# Fitting a nanobody to the sulfur carrier subunit of molybdopterin synthase

The target is the sulfur carrier subunit of molybdopterin synthase from Pseudomonadota, a small protein that supplies sulfur for making the molybdenum cofactor. The binder is a nanobody, a single antibody domain that reaches its target mainly through three loops, CDR1 to CDR3. Structures and outcomes alike are computed, not measured: each verdict on binding is a prediction based on how the modelled interface was rated.

Target sequence: MAKVVFTSGFARRYTGGVREFEVEAKNLRGVLKAMDALFPGLGAHLEEETTVAINGEYHETGYFQPVPPGAEVFFIPRIEGG

Starting nanobody: QVQLQESGGGLVQAGGSLRLSCTYSGQLSNTLVLGWFRQAPGKERETVATIVVSGDTTQYADAVKGRFTISRDNAKDTVYLEMNSLKPEDTAVYYCASVDRVRITALPNNWGQGTQVTVSS

Computed backbone of the complex, before any changes:
């Protein structure tokens, strides 16, 4: 299980205000797919509007980036992206 | 745990309409999301629509946007899926499901038994 975390503003817009989720996934693509399954369209918003930190290391691309068990996956809104 | 029971499935002509109901019993105090999911023969189960219990925020799969509406009636402990402009591709078993706030996972924790929807051409 990975701990997926959103900012409060992002959560208010897309997940009903829930900031933290426990997700069974082996990589970032799996995390995006799991979130999209619960909140249709959220996967695209995450790709387009956020950058991601996995255990504190930032990743802009690499859907196959491993997500180790117990990892914290934090989605952070992009600056100046749009 | 929330117990869920679907009803309202059936045979309908393409272009027609159908309303599915999901009656829930037990406490919703720990429920984050209620939703409708479907599985066509030979396909993976997919999300149709979800509603967040605390604020009634709704989301829809692209394939059903503008045609399907999810809603809740708290007085009747019921979630509805109103399906309009039905297509043969909408043929599937439709499931009502819920996600607990306490054990938040990406997959629903509780599932109904399913109701068959068949859309003839």
């Amino acid at each position: 299980m990975a701990k997926v975390v959103f900012t409060s503003g992002f959560a208010r817009r897309y997940t009903g205000g829930v900031r933290e989720f426990e997700v069974e996934a082996k990589n970032l693509r799996g995390v995006l797919k799991a979130m999209d399954a619960l909140f249709p369209g959220l996967g695209a918003h995450l790709e387009e509007e956020t950058t991601v930190a996995i255990n504190g290391e930032y990743h802009e691309t690499g859907y196959f980036q491993p997500v180790p068990p117990g990892a914290e996956v934090f989605f952070i809104p992009r600056i100046e992206g749009g | 745990q929330v117990q869920l029971q679907e009803s309202g499935g059936g045979l309908v002509q393409a272009g027609g309409s159908l309303r599915l109901s999901c009656t829930y019993s037990g406490q919703l105090s720990n429920t984050l999301v209620l939703g409708w999911f479907r599985q066509a023969p030979g396909k993976e189960r997919e999300t149709v629509a979800t509603i967040v219990v605390s604020g009634d925020t709704t989301q829809y799969a692209d394939a059903v946007k503008g045609r399907f509406t999810i809603s809740r009636d708290n007085a009747k402990d019921t979630v509805y899926l109103e399906m309009n402009s039905l297509k043969p591709e909408d043929t599937a078993v439709y499931y009502c499901a819920s996600v607990d706030r306490v054990r938040i996972t990406a997959l629903p924790n509780n599932w109904g038994q399913g109701t068959q929807v068949t859309v003839s051409s």

Both chains are numbered sequentially from their first residue. In the starting model, the nanobody covered a largely greasy surface on the target. In CDR1, Leu32 packed on target Val18 and Phe21, and Val33 on target Phe39. The side chains of framework Thr47 and CDR2 Thr50 hydrogen-bonded to the backbone of target Ala37 and Leu38. Also in CDR2, Val52 packed on target Gly16 and Phe39, while Gln59 hydrogen-bonded to the backbone of target Tyr14 and lay against Phe39 and Pro40. In CDR3, Val99 packed on target Leu38, and Ile104 packed on Phe21 while pairing backbone to backbone with Glu22.

## 1. Valine 33 to tyrosine, isoleucine 104 to valine

The first mutant changed CDR1 valine 33 to tyrosine and CDR3 isoleucine 104 to valine. For this variant, the interface with the target was predicted to bind worse, so the starting design remained the running best. Val33 had packed on target Phe39 and Ile104 on target Phe21. The mutant's model was too uncertain to show what replaced those contacts. Tyrosine's extra bulk may have fitted poorly, but the pair leaves the blame open.

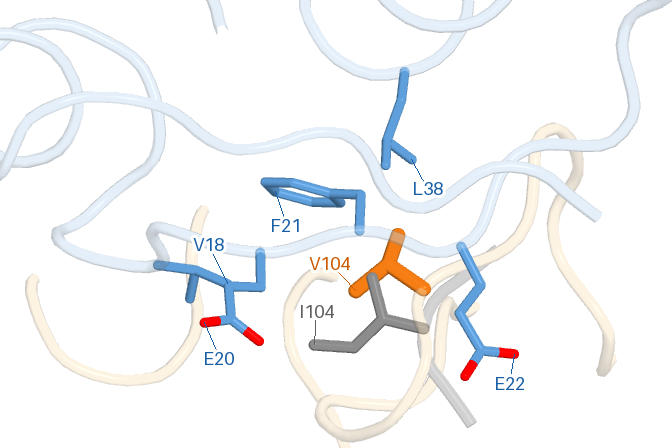
Isoleucine 104 to valine, laid onto the starting design's pose, with the old side chain gray, the new one orange, and target residues including Val18, Phe21 and Glu22 blue. Throughout, dashed lines are the polar contacts of just the one model drawn; some don't hold up in repeat predictions, and the text doesn't count them.

## 2. Threonine 50 to isoleucine, threonine 105 to serine

This mutant changed CDR2 threonine 50 to isoleucine and CDR3 threonine 105 to serine. Under the pair, the binder's predicted affinity moved downward, and neither mutation was kept. Thr50's side chain had hydrogen-bonded to the backbone of target Leu38; Thr105 had only grazed target Glu22 and Leu38. Isoleucine's side chain cannot form a hydrogen bond, a likely part of the loss, though the new pose was not reliable enough to confirm it.

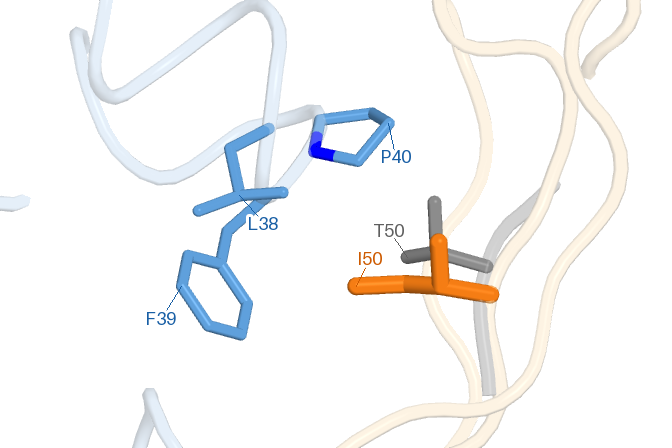
Threonine 50 to isoleucine, near target residues Leu38, Phe39 and Pro40.

## 3. Leucine 32 to proline, arginine 101 to tryptophan

Here CDR1 leucine 32 became proline and CDR3 arginine 101 became tryptophan. Relative to the running best, the double mutation was predicted to make the interaction with the target weaker, and it was dropped. Leu32 had packed on target Val18 and Phe21, while Arg101 had made only slight contact with Val18. Proline is smaller and more rigid than leucine, so it may have filled that greasy site less well. No dependable pose emerged to test the idea.

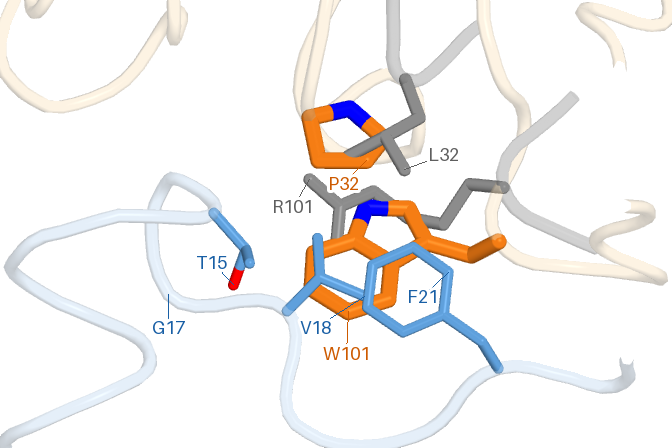
Leucine 32 to proline and arginine 101 to tryptophan, near target residues Val18 and Phe21.

## 4. Serine 54 to glycine, valine 99 to aspartate

The next mutant turned CDR2 serine 54 into glycine and CDR3 valine 99 into aspartate. The pair was expected to weaken binding, and the starting design stayed in place. Ser54 had brushed target Gly16, whereas Val99 had packed on target Leu38. Aspartate would set a negative charge against that greasy leucine, a plausible cause of the loss. The mutant's own contacts could not be read with confidence.

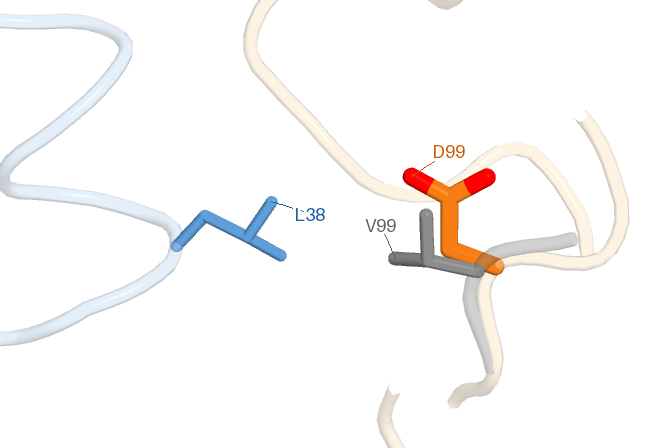
Valine 99 to aspartate, laid onto the earlier design's pose, beside target residue Leu38.

## 5. Leucine 32 to asparagine, threonine 105 to valine

This mutant replaced CDR1 leucine 32 with asparagine and CDR3 threonine 105 with valine. Predicted binding affinity following the two mutations turned out lower, so both were discarded. Leu32 had been the residue covering target Val18 and Phe21, and Thr105 a marginal neighbor of Glu22 and Leu38. Asparagine is polar and suits a greasy surface poorly, which may explain the drop. Again, the modelled pose was too unsure to reveal the new contacts.

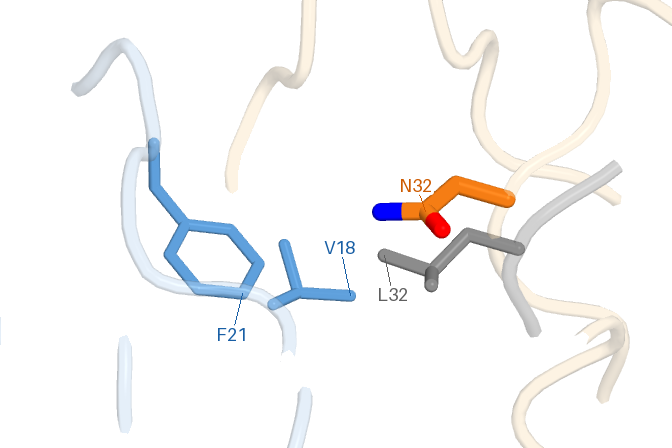
Leucine 32 to asparagine, near target residues Val18 and Phe21.

## 6. Threonine 58 to proline, isoleucine 104 to valine

Isoleucine 104 to valine returned, now paired with threonine 58 to proline in CDR2. For this variant, the interface with the target was predicted to bind better, and both mutations were carried forward. Val104 kept the packing on target Phe21 and the backbone pairing with Glu22, and added contact with Val18. Position 58 had no steady target contact before or after. The smaller valine evidently suited the greasy patch in this model, but the share owed to each mutation is unknown.

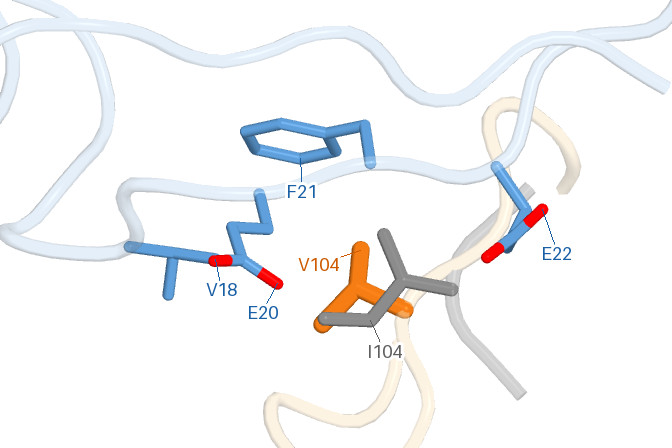
Isoleucine 104 to valine, near target residues Val18, Phe21 and Glu22.

## 7. Glutamine 59 to phenylalanine, valine 102 to tyrosine

This mutant changed CDR2 glutamine 59 to phenylalanine and CDR3 valine 102 to tyrosine. Under the pair, the binder's predicted affinity moved upward, making this the running best. Gln59 had packed on target Pro40; Phe59 packed on Tyr14, Thr15 and Phe39. Tyr102 gained only light contact with Met1 and Glu22. The whole pose shifted too, with Val33 moving from Phe39 to Leu38. Phenylalanine's large aromatic face probably suited the aromatic residues beneath it, though the other changes may have contributed.

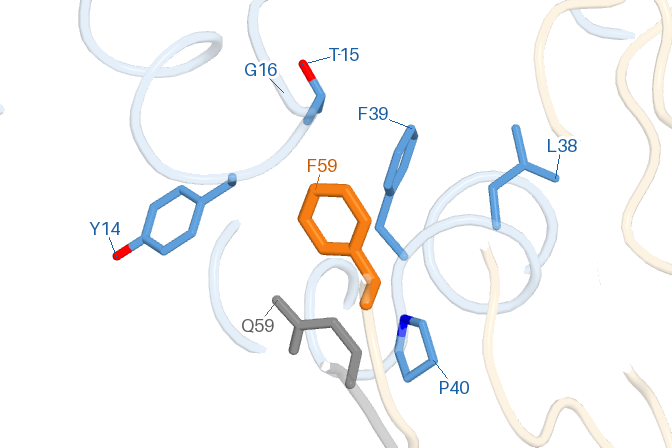
Glutamine 59 to phenylalanine, near target residues Tyr14, Thr15, Phe39 and Pro40.

## 8. Valine 52 to leucine, leucine 107 to aspartate

Next, CDR2 valine 52 became leucine and CDR3 leucine 107 became aspartate. Relative to the running best, the mutations were predicted to make the interaction with the target stronger, and both were kept. Val52 had packed on target Phe39; the longer Leu52 reached Val18 as well, a likely benefit on a greasy surface. Position 107 touched nothing steadily in either model. Elsewhere, Thr47 regained its packing on Ala37, while Phe59 lost contact with Tyr14.

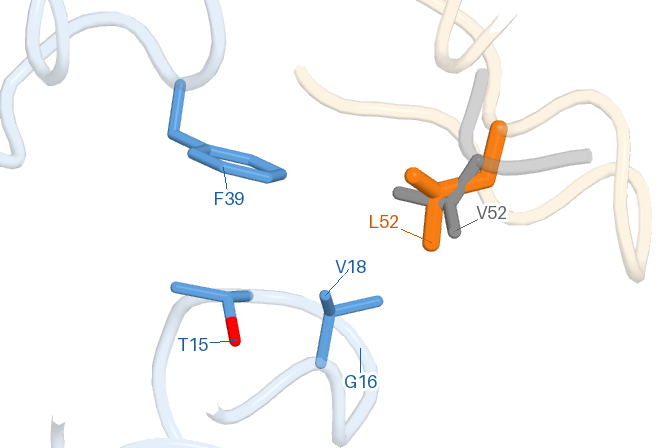
Valine 52 to leucine, near target residues Gly16, Val18 and Phe39.

## 9. Phenylalanine 59 to glutamine, threonine 105 to serine

This mutant returned position 59 to glutamine and changed CDR3 threonine 105 to serine. The pair was expected to weaken binding, so Phe59 and Thr105 stayed. Phe59 had packed on target Thr15 and Phe39, but Gln59 kept only Phe39. Thr105's packing on target Glu24 thinned to light touches on Glu24, Ala34, Ala37 and Leu38. Both new side chains offer less greasy surface, which fits the loss without dividing it between them.

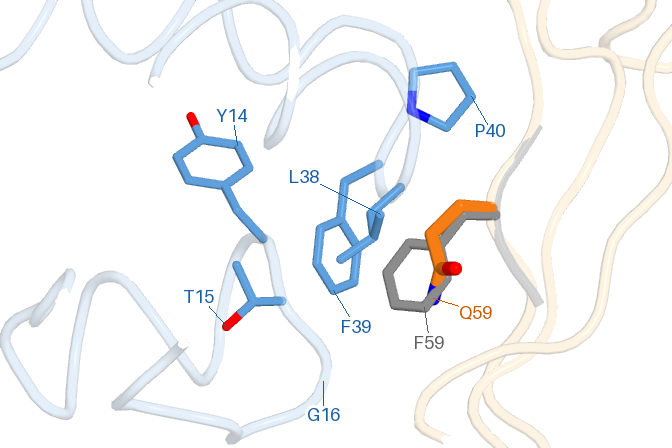
Phenylalanine 59 to glutamine, near target residues Thr15, Phe39 and Pro40.

## 10. Valine 99 to tyrosine, threonine 105 to arginine

Two CDR3 residues changed here: valine 99 to tyrosine and threonine 105 to arginine. Predicted binding affinity following the mutations turned out about unchanged, and the running best was retained. Tyr99 still packed on target Leu38, as Val99 had. Arg105 still packed on target Glu24 and added a salt bridge to it. Opposite charges make that bridge sensible, yet the contacts do not show why it brought no net gain.

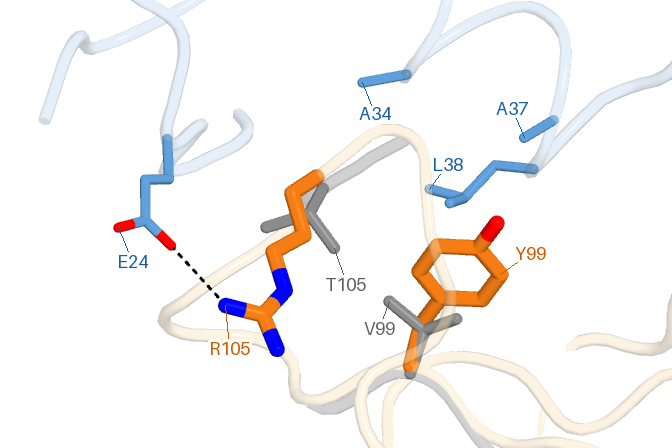
Valine 99 to tyrosine and threonine 105 to arginine, near target residues Glu24, Ala37 and Leu38.

## 11. Leucine 52 to phenylalanine, valine 104 to arginine

This mutant changed CDR2 leucine 52 to phenylalanine and CDR3 valine 104 to arginine. For this variant, the interface with the target was predicted to bind far worse, and neither mutation was adopted. Leu52 had packed on target Val18 and Phe39. Val104 had packed on Glu22, Val23 and Leu38, with backbone hydrogen bonds to Glu22 and Glu24. Putting arginine's long, charged side chain in valine's greasy setting is a likely problem, but no trustworthy pose showed how the interface responded.

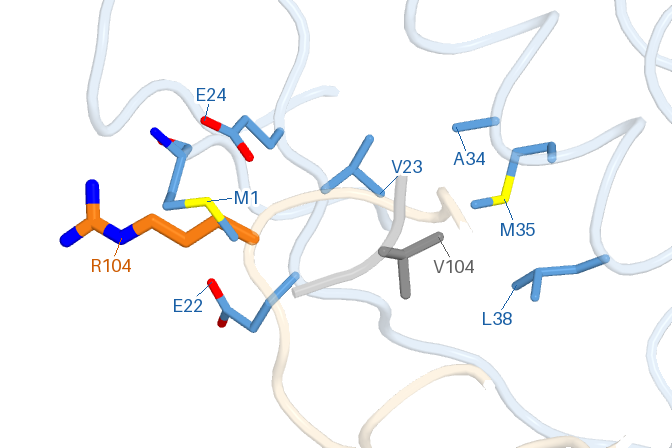
Valine 104 to arginine, laid onto the earlier design's pose, near target residues Glu22, Val23, Glu24 and Leu38.

## 12. Leucine 32 to aspartate, threonine 50 to glycine

Here CDR1 leucine 32 became aspartate and CDR2 threonine 50 became glycine. Under the pair, the binder's predicted affinity moved sharply downward, so both original residues remained. Leu32 had packed on target Phe21. Thr50 had packed on Leu38 and hydrogen-bonded through its side chain to that residue's backbone. Aspartate brings charge to a greasy site, and glycine has no side chain to make Thr50's bond; either could have hurt. The resulting pose was unclear.

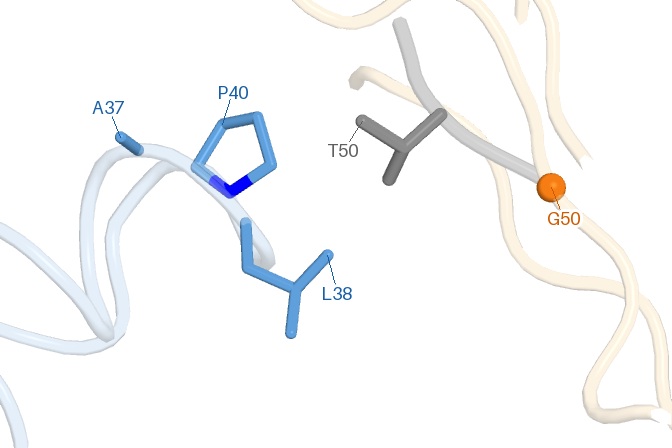
Threonine 50 to glycine, near target residues Ala37, Leu38 and Pro40.

## 13. Leucine 32 to phenylalanine, valine 33 to leucine

This mutant enlarged two CDR1 neighbors, leucine 32 to phenylalanine and valine 33 to leucine. Relative to the running best, the change was predicted to make the interaction with the target weaker, and it was set aside. Phe32 packed on target Val18, Phe21 and Phe39, where Leu32 had reached only Phe21. Leu33 kept Leu38 and added Phe39. Meanwhile Leu52 lost Val18. Crowding is possible, but the contacts alone do not account for the result.

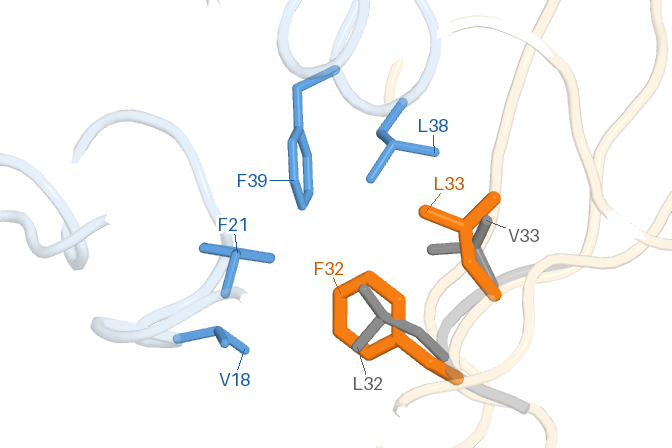
Leucine 32 to phenylalanine and valine 33 to leucine, near target residues Val18, Phe21, Leu38 and Phe39.

## 14. Valine 33 to phenylalanine, phenylalanine 59 to tyrosine

The next mutant changed CDR1 valine 33 to phenylalanine and CDR2 phenylalanine 59 to tyrosine. The pair was expected to weaken binding greatly, and the running best stood. Phe33 kept target Leu38 and added Phe39. Tyr59 kept Phe39 and gained a side-chain hydrogen bond to Gly16's backbone, but lost Thr15. Leu52 also lost Phe39, and Thr105 lost Glu24. The bulkier Phe33 may have displaced its neighbors, though the model cannot separate the two mutations.

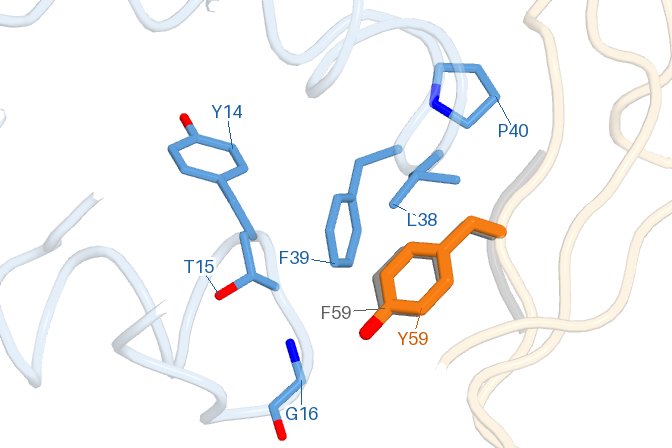
Phenylalanine 59 to tyrosine, near target residues Thr15, Gly16 and Phe39.

## 15. Leucine 52 to phenylalanine, phenylalanine 59 to asparagine

Two CDR2 residues changed in this mutant: leucine 52 to phenylalanine and phenylalanine 59 to asparagine. Predicted binding affinity following the mutations turned out far lower, and they were rejected. Phe52 held on to target Phe39 but lost Val18; Asn59 also held Phe39 but lost Thr15. Asparagine is smaller and more polar than phenylalanine, so weaker greasy packing is a reasonable explanation, with Phe52 possibly adding to the harm.

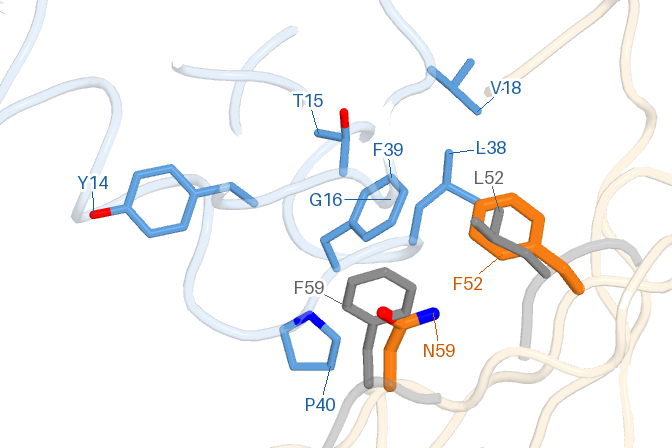
Leucine 52 to phenylalanine and phenylalanine 59 to asparagine, near target residues Thr15, Val18 and Phe39.

## 16. Arginine 101 to serine, alanine 106 to methionine

This mutant changed two CDR3 residues, arginine 101 to serine and alanine 106 to methionine. For this variant, the interface with the target was predicted to bind about as before, so neither mutation was carried forward. Position 101 merely skimmed target Glu22 with either residue, and position 106 packed on target Lys33 with either. Arg103 gained packing on Glu24. Such similar contacts fit the flat result.

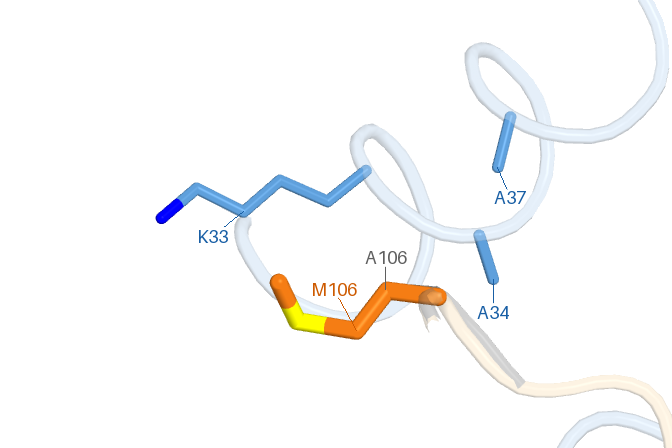
Alanine 106 to methionine, near target residues Lys33, Ala34 and Ala37.

## The overall best

The overall best was the mutant from trial 8, predicted to bind far better than the start. It carries proline 58, valine 104, phenylalanine 59, tyrosine 102, leucine 52 and aspartate 107. Confidence in its modelled interface is moderate.

Final nanobody: QVQLQESGGGLVQAGGSLRLSCTYSGQLSNTLVLGWFRQAPGKERETVATILVSGDTPFYADAVKGRFTISRDNAKDTVYLEMNSLKPEDTAVYYCASVDRYRVTADPNNWGQGTQVTVSS

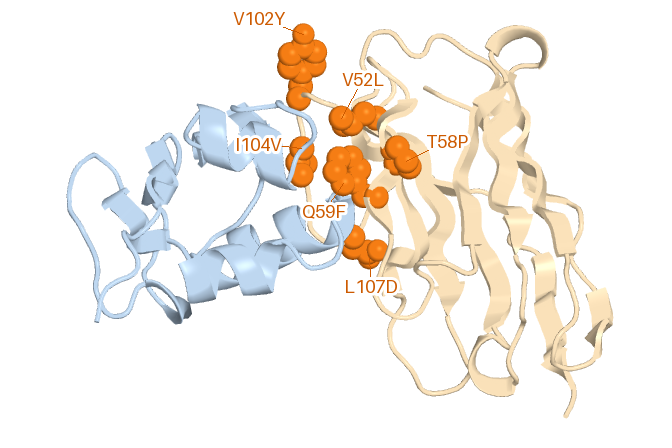
The whole final complex, with the target pale blue, the nanobody pale orange, and the side chains that differ from the start shown as orange spheres.

## What this target wants from a binder

The predictions favor a greasy CDR2 surface over target Thr15, Val18 and Phe39: leucine at 52 and phenylalanine at 59. Phenylalanine at 52, and glutamine, asparagine or tyrosine at 59, appeared only in losing pairs once that surface was in place. They are best avoided, though none was tested alone.

In CDR1, leucine 32 and valine 33 face target Phe21 and Leu38. Every replacement tried there, whether polar, charged, rigid or bulkier, came in a weaker mutant. Threonine 50 appears to need both its modest size and its hydrogen-bonding side chain; threonine 47 makes a similar bond but was never varied.

In CDR3, valine suits position 104, packing on target Glu22, Val23 and Leu38 while its backbone pairs with the strand; arginine there looks risky. Position 99 seems to accept valine or tyrosine against Leu38, but probably not aspartate. Arginine 103, never varied, packs on Met1 and forms a salt bridge with Glu24. Threonine or arginine at 105 and alanine or methionine at 106 looked interchangeable within their pairs.

Positions 58, 102 and 107 changed in improved mutants but made little or no direct contact, so their value remains unresolved. Overall, the predictions favor well-fitted greasy side chains at the center, with positive charge reserved for the neighborhood of Glu24.